# Designing a minibinder for acyl carrier protein

The target is an acyl carrier protein from Streptococcaceae.

Target sequence: MYDTQKIEGIRQIFITNGINIEYGEEDKIIDLDSLNFLSIMIDLEDFLGVALDDNEALFSLDYDTVTFNKILNCIESYIK

Starting binder sequence: NKEKEKREESADDKLSEYEKLLLRAAKEEKDGNPRVNFNIIFFIGDILEEVKNDEAALERAIELLRKRKKRRNSEIFQGFLEILENILEELKQ

Predicted complex (target, then binder):
Amino acid sequence: MYDTQKIEGIRQIFITNGINIEYGEEDKIIDLDSLNFLSIMIDLEDFLGVALDDNEALFSLDYDTVTFNKILNCIESYIK
Amino acid sequence: NKEKEKREESADDKLSEYEKLLLRAAKEEKDGNPRVNFNIIFFIGDILEEVKNDEAALERAIELLRKRKKRRNSEIFQGFLEILENILEELKQ
């Protein structure tokens, strides 16, 4: 089970970057492109206090199928 | 492969800044310091295609990378930032 406080902070990062994550829609495909992904990744690094530029799972995501939960799974070691 | 190598040598002085970034990353790996994640280099290429003709997007990418650069000394992102700054300078002429 993930830390609820961290999940809410990450949801706000997505919302601030223009991607609304409604409750119950965490498995909905989101409108991610390279630029808003860059912005979100940098905000995540700041929020979590870690570097993410060596996270192969994050940089292997397929934007056509990416969801909020898939991104959480890529960083789960930092949010458990 | 020798014909391909010949063509690449004769085109060396025309390498794009992105290709120079790739070559630098490959040299770092060859030098036994494999900090390079090639997926991140391909991601950089995707951003370059997205922003190269859009000044507002270009300025936003530069702002994001300047913020990250000060926190983290990433040579790959340093090279990326320099590419974006050069493109922006050319667009503003």

All structures and binding effects here are computed predictions, and none has been measured.

## Design 1

F43→W/I47→M/F77→L: probably a far worse binder. In the starting binder, F43 on helix 2 nestles among target S34, F37, L38 and F59, with I47 alongside on S34 and L38. F77, on helix 4, touches target M41. The variant cannot be placed reliably on the target. Tryptophan may be too bulky here, but any of the swaps could be responsible.

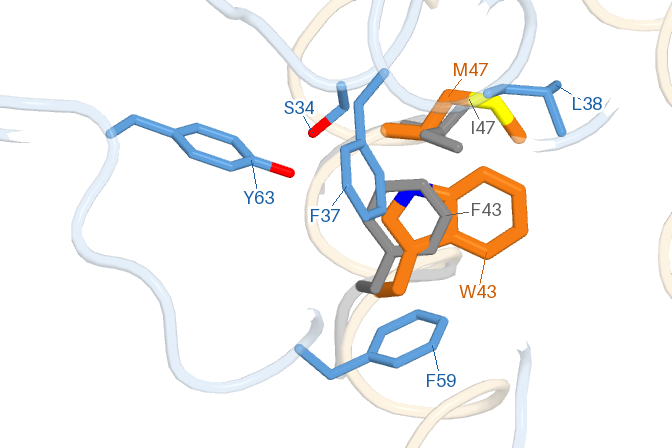
F43→W/I47→M near target S34, F37, L38 and F59, with old side chains gray, new ones orange and target residues blue. The close-ups each come from a single predicted structure, whose polar contacts are dashed; the text goes by what most predictions agree on, which may be fewer bonds.

## Design 2

In our computational screen, L65→I is predicted to strengthen binding. On helix 3, leucine rests against target L38, whereas isoleucine only grazes L38 and I42. That looser contact does not explain the gain, though a new hydrogen bond from binder E50 to target S34 may contribute. This design becomes the parent sequence.

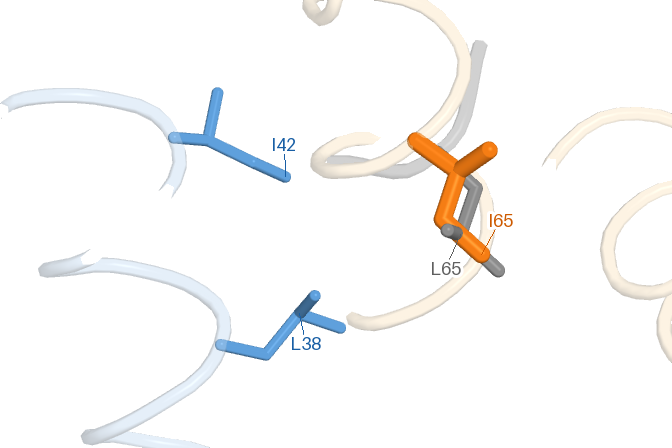
L65→I beside target L38 and I42.

## Design 3

There is reason to expect that F43→K/E50→T/R72→M makes binding much weaker. No dependable complex emerges. Lysine would bring a charge into the hydrophobic patch that F43 fills, a plausible cause. However, the swaps also remove E50, which bonds to target S34, and loop residue R72, which brushes target A51.

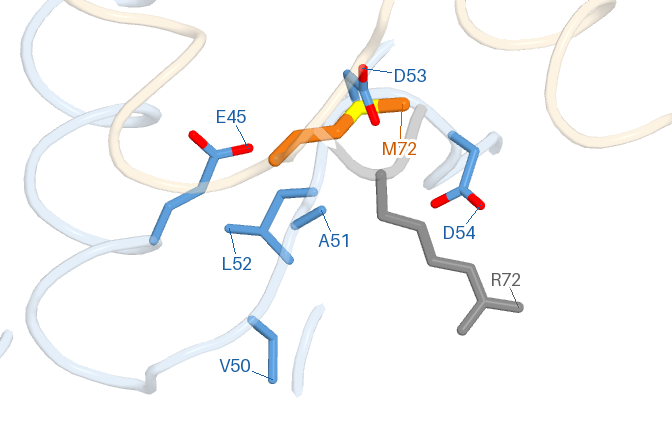
R72→M laid onto the earlier pose, near target A51, D53 and D54.

## Design 4

R35→E: probably a worse binder. Arginine on helix 2 lies against target E56, but glutamate finds no lasting partner, and binder E50 loses its bond to target S34. The likely problem is a negative charge facing an acidic surface.

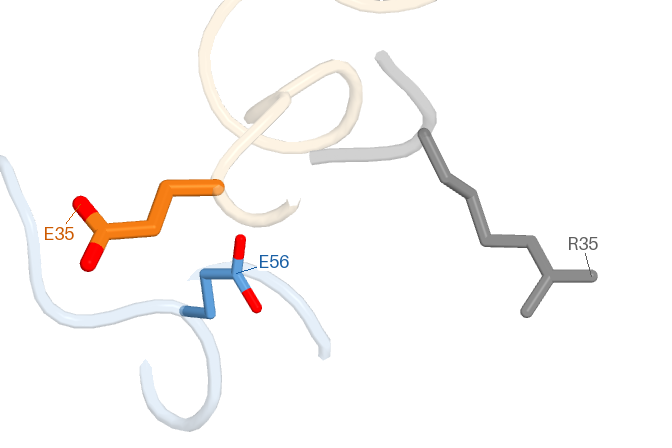
R35→E near target E56, with the old binder laid onto the new pose.

## Design 5

Our screen predicts that I47→V leaves binding about the same. The shorter valine still meets target S34 but no longer reaches L38. Elsewhere, the binder loses some contacts with target S34 and D53 and gains others with D46 and V50, which may even out. The parent sequence keeps I47.

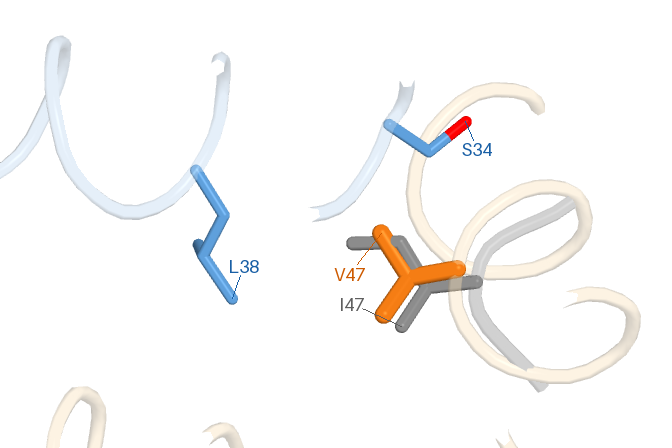
I47→V beside target S34 and L38.

## Design 6

We can expect K30→H/K67→R/R68→N to weaken binding greatly. Loop position 30 has no steady contact either way. On helix 3, K67 forms a salt bridge with target D43, and R68 with E45 and D53. The new R67 only skims the surface, while N68 keeps just the contact with target I42. Losing these charge pairs probably matters, along with binder F77 leaving target M41.

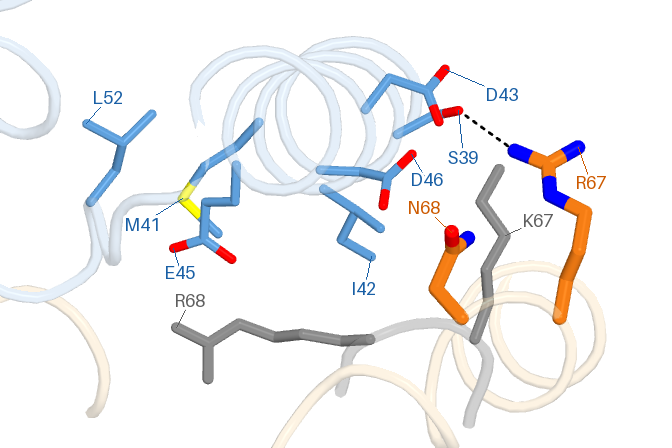
K67→R/R68→N near target I42, D43, E45 and D46.

## Design 7

L64→Y: probably a much worse binder. Leucine on helix 3 sits against target L38 and S39. Tyrosine instead meets M41, I42, E45 and D53, hydrogen bonding to E45. The binder shifts, and its N39, I47 and E50 lose contacts with target S60, L38 and S34, respectively. The large ring seems to win new partners at the expense of the overall fit.

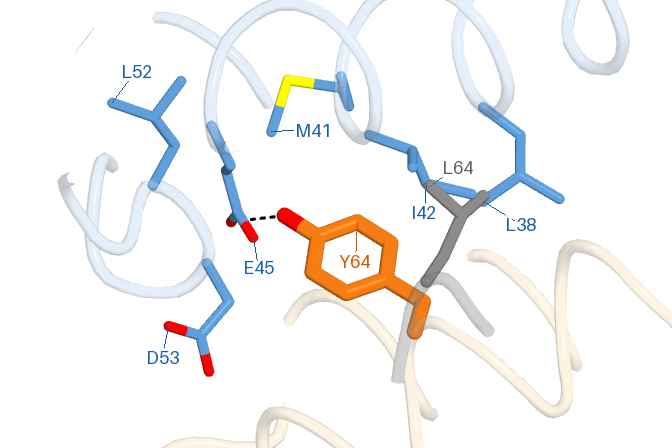
L64→Y near target L38, M41, I42, E45 and D53, with the old binder laid onto the new pose.

## Design 8

In the screen, I40→E/D46→V/E50→V is predicted to weaken binding sharply. All three lie on helix 2, where I40 contacts target D53 and F59, binder D46 grazes target S34, and E50 hydrogen bonds to it. The variant has no trustworthy placement. Glutamate might repel target D53, and valine's side chain cannot hydrogen bond, but these effects cannot be separated.

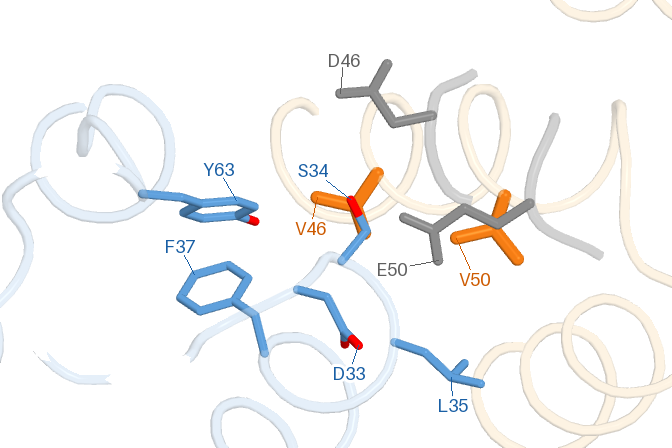
D46→V/E50→V laid onto the earlier pose, near target D33, S34 and L35.

## Design 9

There is reason to expect that V36→L/I40→K/R60→F makes binding stronger. On helix 2, L36 keeps valine's contacts with target D54 and E56 and also reaches F59. K40 stays against that ring while hydrogen bonding to the backbone of target D53. On helix 3, F60 trades arginine's hydrogen bond to target S39 for contact with L35 and S39. Each suits its surroundings, though none can take sole credit, and all three enter the parent sequence.

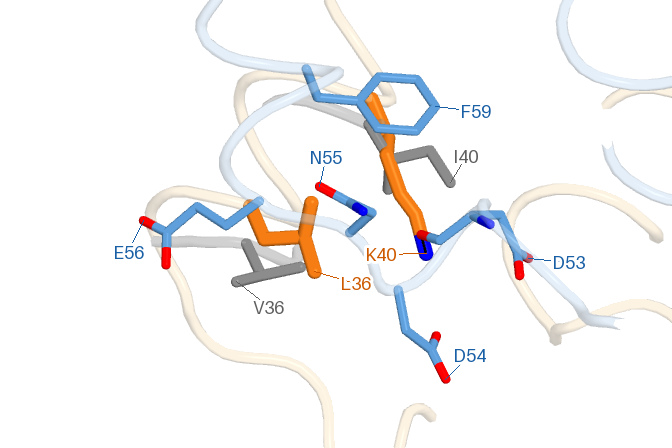
V36→L/I40→K beside target D53, D54, E56 and F59.

## Design 10

N39→L: probably a better binder. Both side chains touch target F59 from helix 2, but nonpolar leucine is plausibly the better match for an aromatic ring. Binder R35 gains a hydrogen bond to target S60, I65 settles onto L38, and R72 pairs with D53. Binder S74 loses a bond to target D53, and F77 leaves L38. This is the new parent sequence.

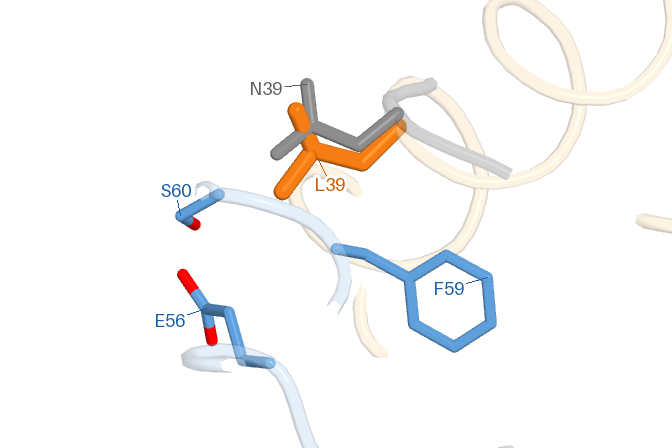
N39→L beside target E56, F59 and S60.

## Design 11

The screen predicts little change in binding for R72→S. From its loop, arginine touches target A51 and forms salt bridges with D53 and D54, whereas serine offers only a hydrogen bond to D53. Those bridges appear dispensable, perhaps because water competes for them. The parent sequence stays as it is.

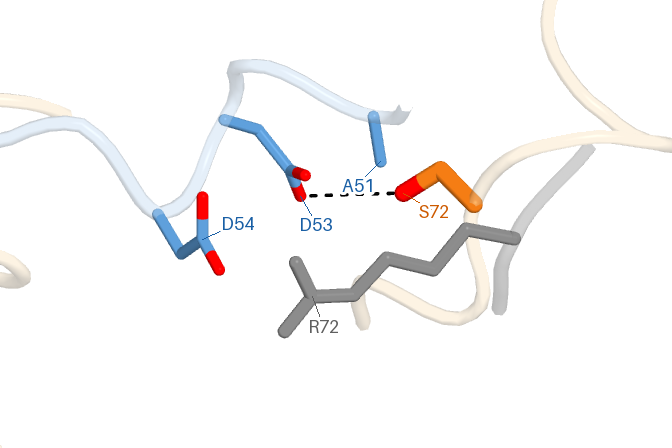
R72→S near target A51, D53 and D54.

## Design 12

Expect L36→F/L39→F/F60→I to make binding far weaker. Binder F39 touches target E56 and F59, but F36 loses leucine's hold on D54, E56 and F59, and I60 only brushes L35. Binder R35 and K40 also lose hydrogen bonds to target S60 and D53. Two added rings may crowd helix 2, while isoleucine may be too short at position 60.

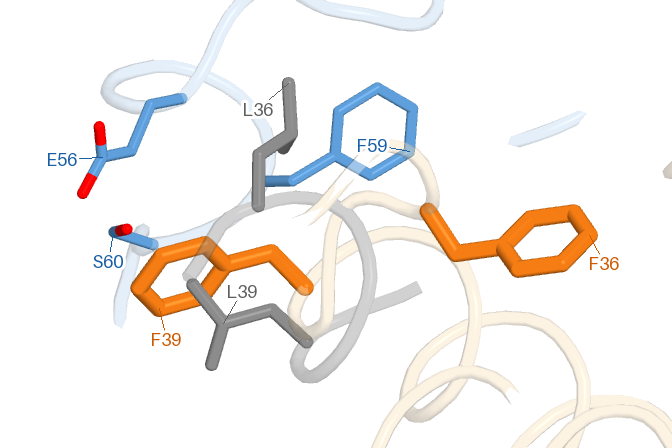
L36→F/L39→F near target E56, F59 and S60, with the old binder laid onto the new pose.

## Design 13

R35→K/I47→T/F77→M: probably a far worse binder. K35 keeps none of arginine's links to target E56 and S60, and M77 loses the ring's contacts with M41 and D53. Polar T47 hydrogen bonds to target S34 but gives up L35 and L38. The binder moves, pulling its L36 off the target, and new contacts from binder P34 and N37 apparently cannot compensate.

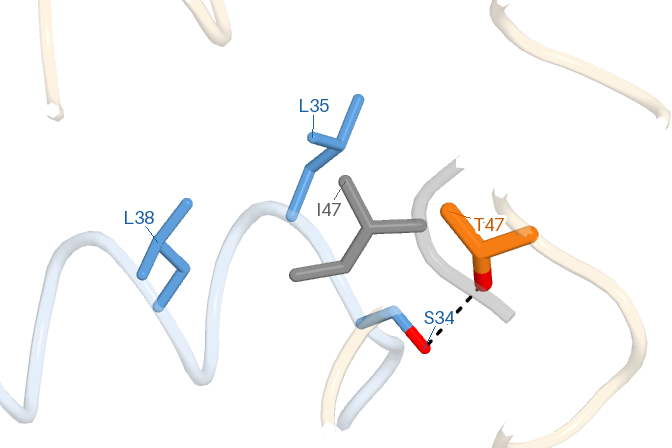
I47→T beside target S34, L35 and L38.

## Design 14

In our screen, E50→Q is predicted to leave binding essentially unchanged. Glutamate hydrogen bonds to the backbone of target S34 and L35 but sits near the like charge of D33. Neutral glutamine bonds to D33 instead, and binder D46 gains a bond to target S34. Relieving repulsion may offset the lost backbone bonds. The parent sequence retains E50.

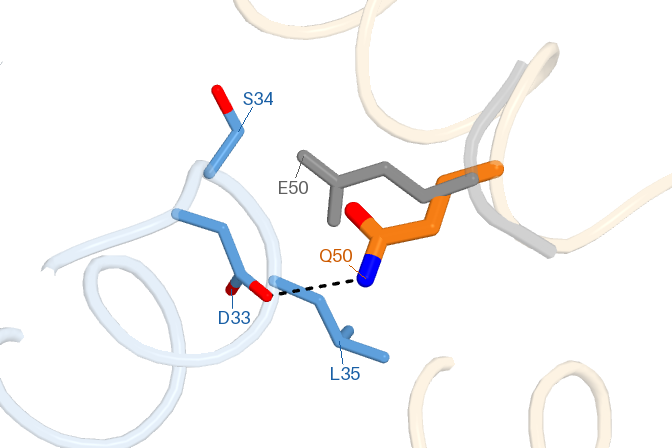
E50→Q beside target D33, S34 and L35.

## Design 15

There is reason to expect that K40→E makes binding weaker. In the parent sequence, lysine touches target F59 and engages D53 through both a backbone hydrogen bond and a salt bridge. Glutamate holds neither residue, consistent with charge repulsion. The binder shifts so that its N37 and F38 meet target D53, while R35 loses E56 and S60.

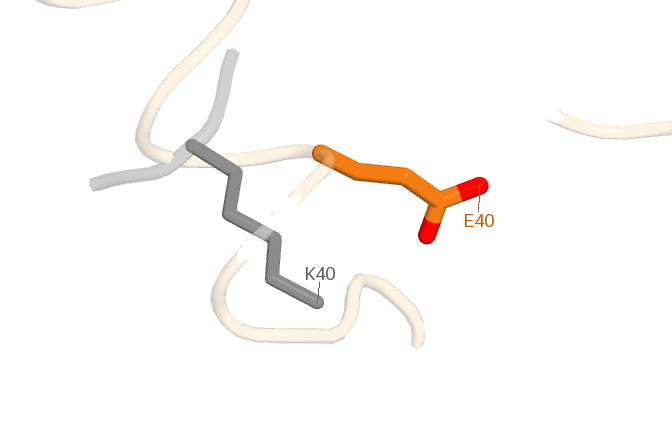
K40→E, with the old binder laid onto the new pose and no target residue close enough to draw.

## Design 16

R35→H/K40→H/R68→H: probably a much worse binder. The original side chains form salt bridges with target E56, D53 and E45, and without them the model finds no convincing complex. Histidine is shorter and mostly uncharged at neutral pH, so it likely supplies neither the reach nor the charge.

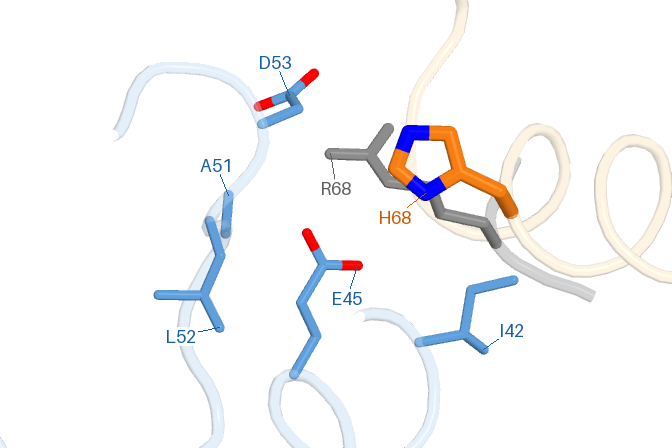
R68→H near target I42, E45 and D53.

## Design 17

Our screen predicts that L39→I/V51→A/F77→Y weakens binding. I39 keeps target F59 and adds E56, but binder R35 loses its close fit against E56 and its bond to S60. On helix 2, A51 drops valine's faint contact with target L35. Y77 retains target D53 but leaves M41. Several small losses may be adding up.

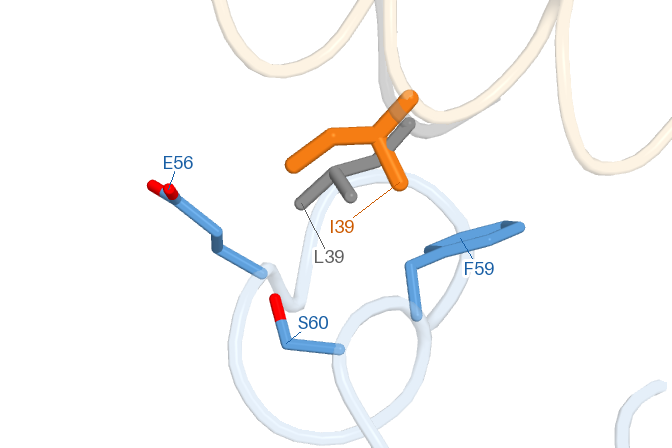
L39→I beside target E56, F59 and S60.

## Design 18

We can expect R72→K to make binding neither stronger nor weaker. Lysine keeps the charge but none of arginine's steady contacts with target A51, D53 and D54. As with serine, this suggests that the loop position contributes little. The swap is not carried forward.

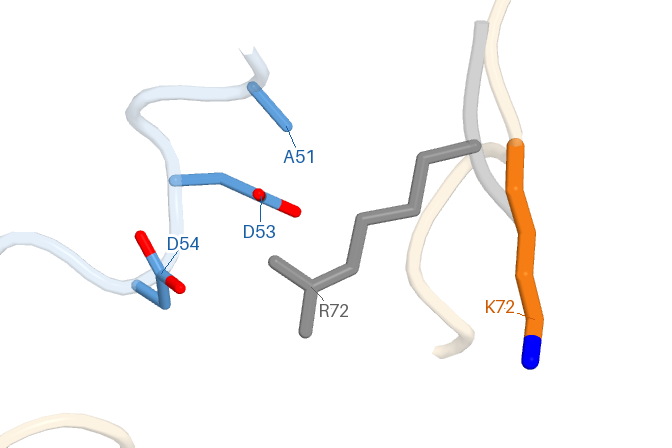
R72→K near target A51, D53 and D54.

## What the target wants from a binder

The best overall is design 10, carrying V36→L/N39→L/I40→K/R60→F/L65→I. It is predicted to bind far better than the starting binder, with a confidently modelled interface.

Final binder sequence: NKEKEKREESADDKLSEYEKLLLRAAKEEKDGNPRLNFLKIFFIGDILEEVKNDEAALEFAIELIRKRKKRRNSEIFQGFLEILENILEELKQ

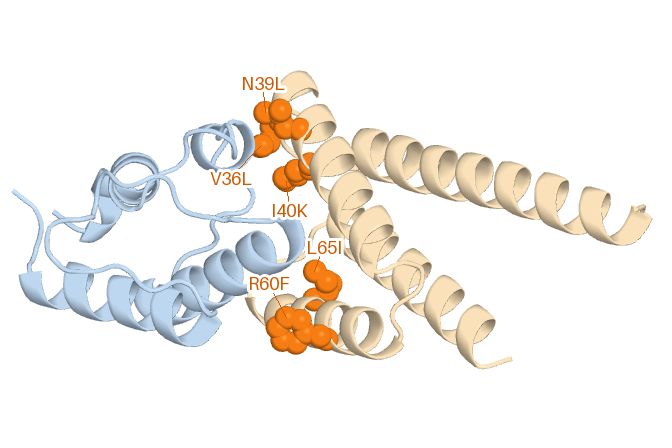
The whole final complex, with the target pale blue, the binder pale orange and side chains that differ from the start as orange spheres.

The predictions favor well-fitted nonpolar side chains over the target's hydrophobic patch. Binder L36, L39 and F43 gather around target F59, while F43, I47, F60, L64 and I65 cover the stretch around L35 and L38, and F77 meets M41. Single swaps support leucine at binder positions 39 and 64 and isoleucine at 65. The cases for L36, F43, F60 and F77 rest on combined swaps and are less certain.

Around that patch, the predictions favor long, positive side chains: binder R35 for target E56, K40 for D53 and, with less direct evidence, K67 and R68 for D43, D46, E45 and D53. The binder has some latitude at 47 (valine), 50 (glutamine) and 72 (serine or lysine).

The models argue against glutamate at binder positions 35 and 40, tyrosine at 64, and shortening several positive side chains at once. New contacts appear to be of little help when they displace the binder from its existing fit.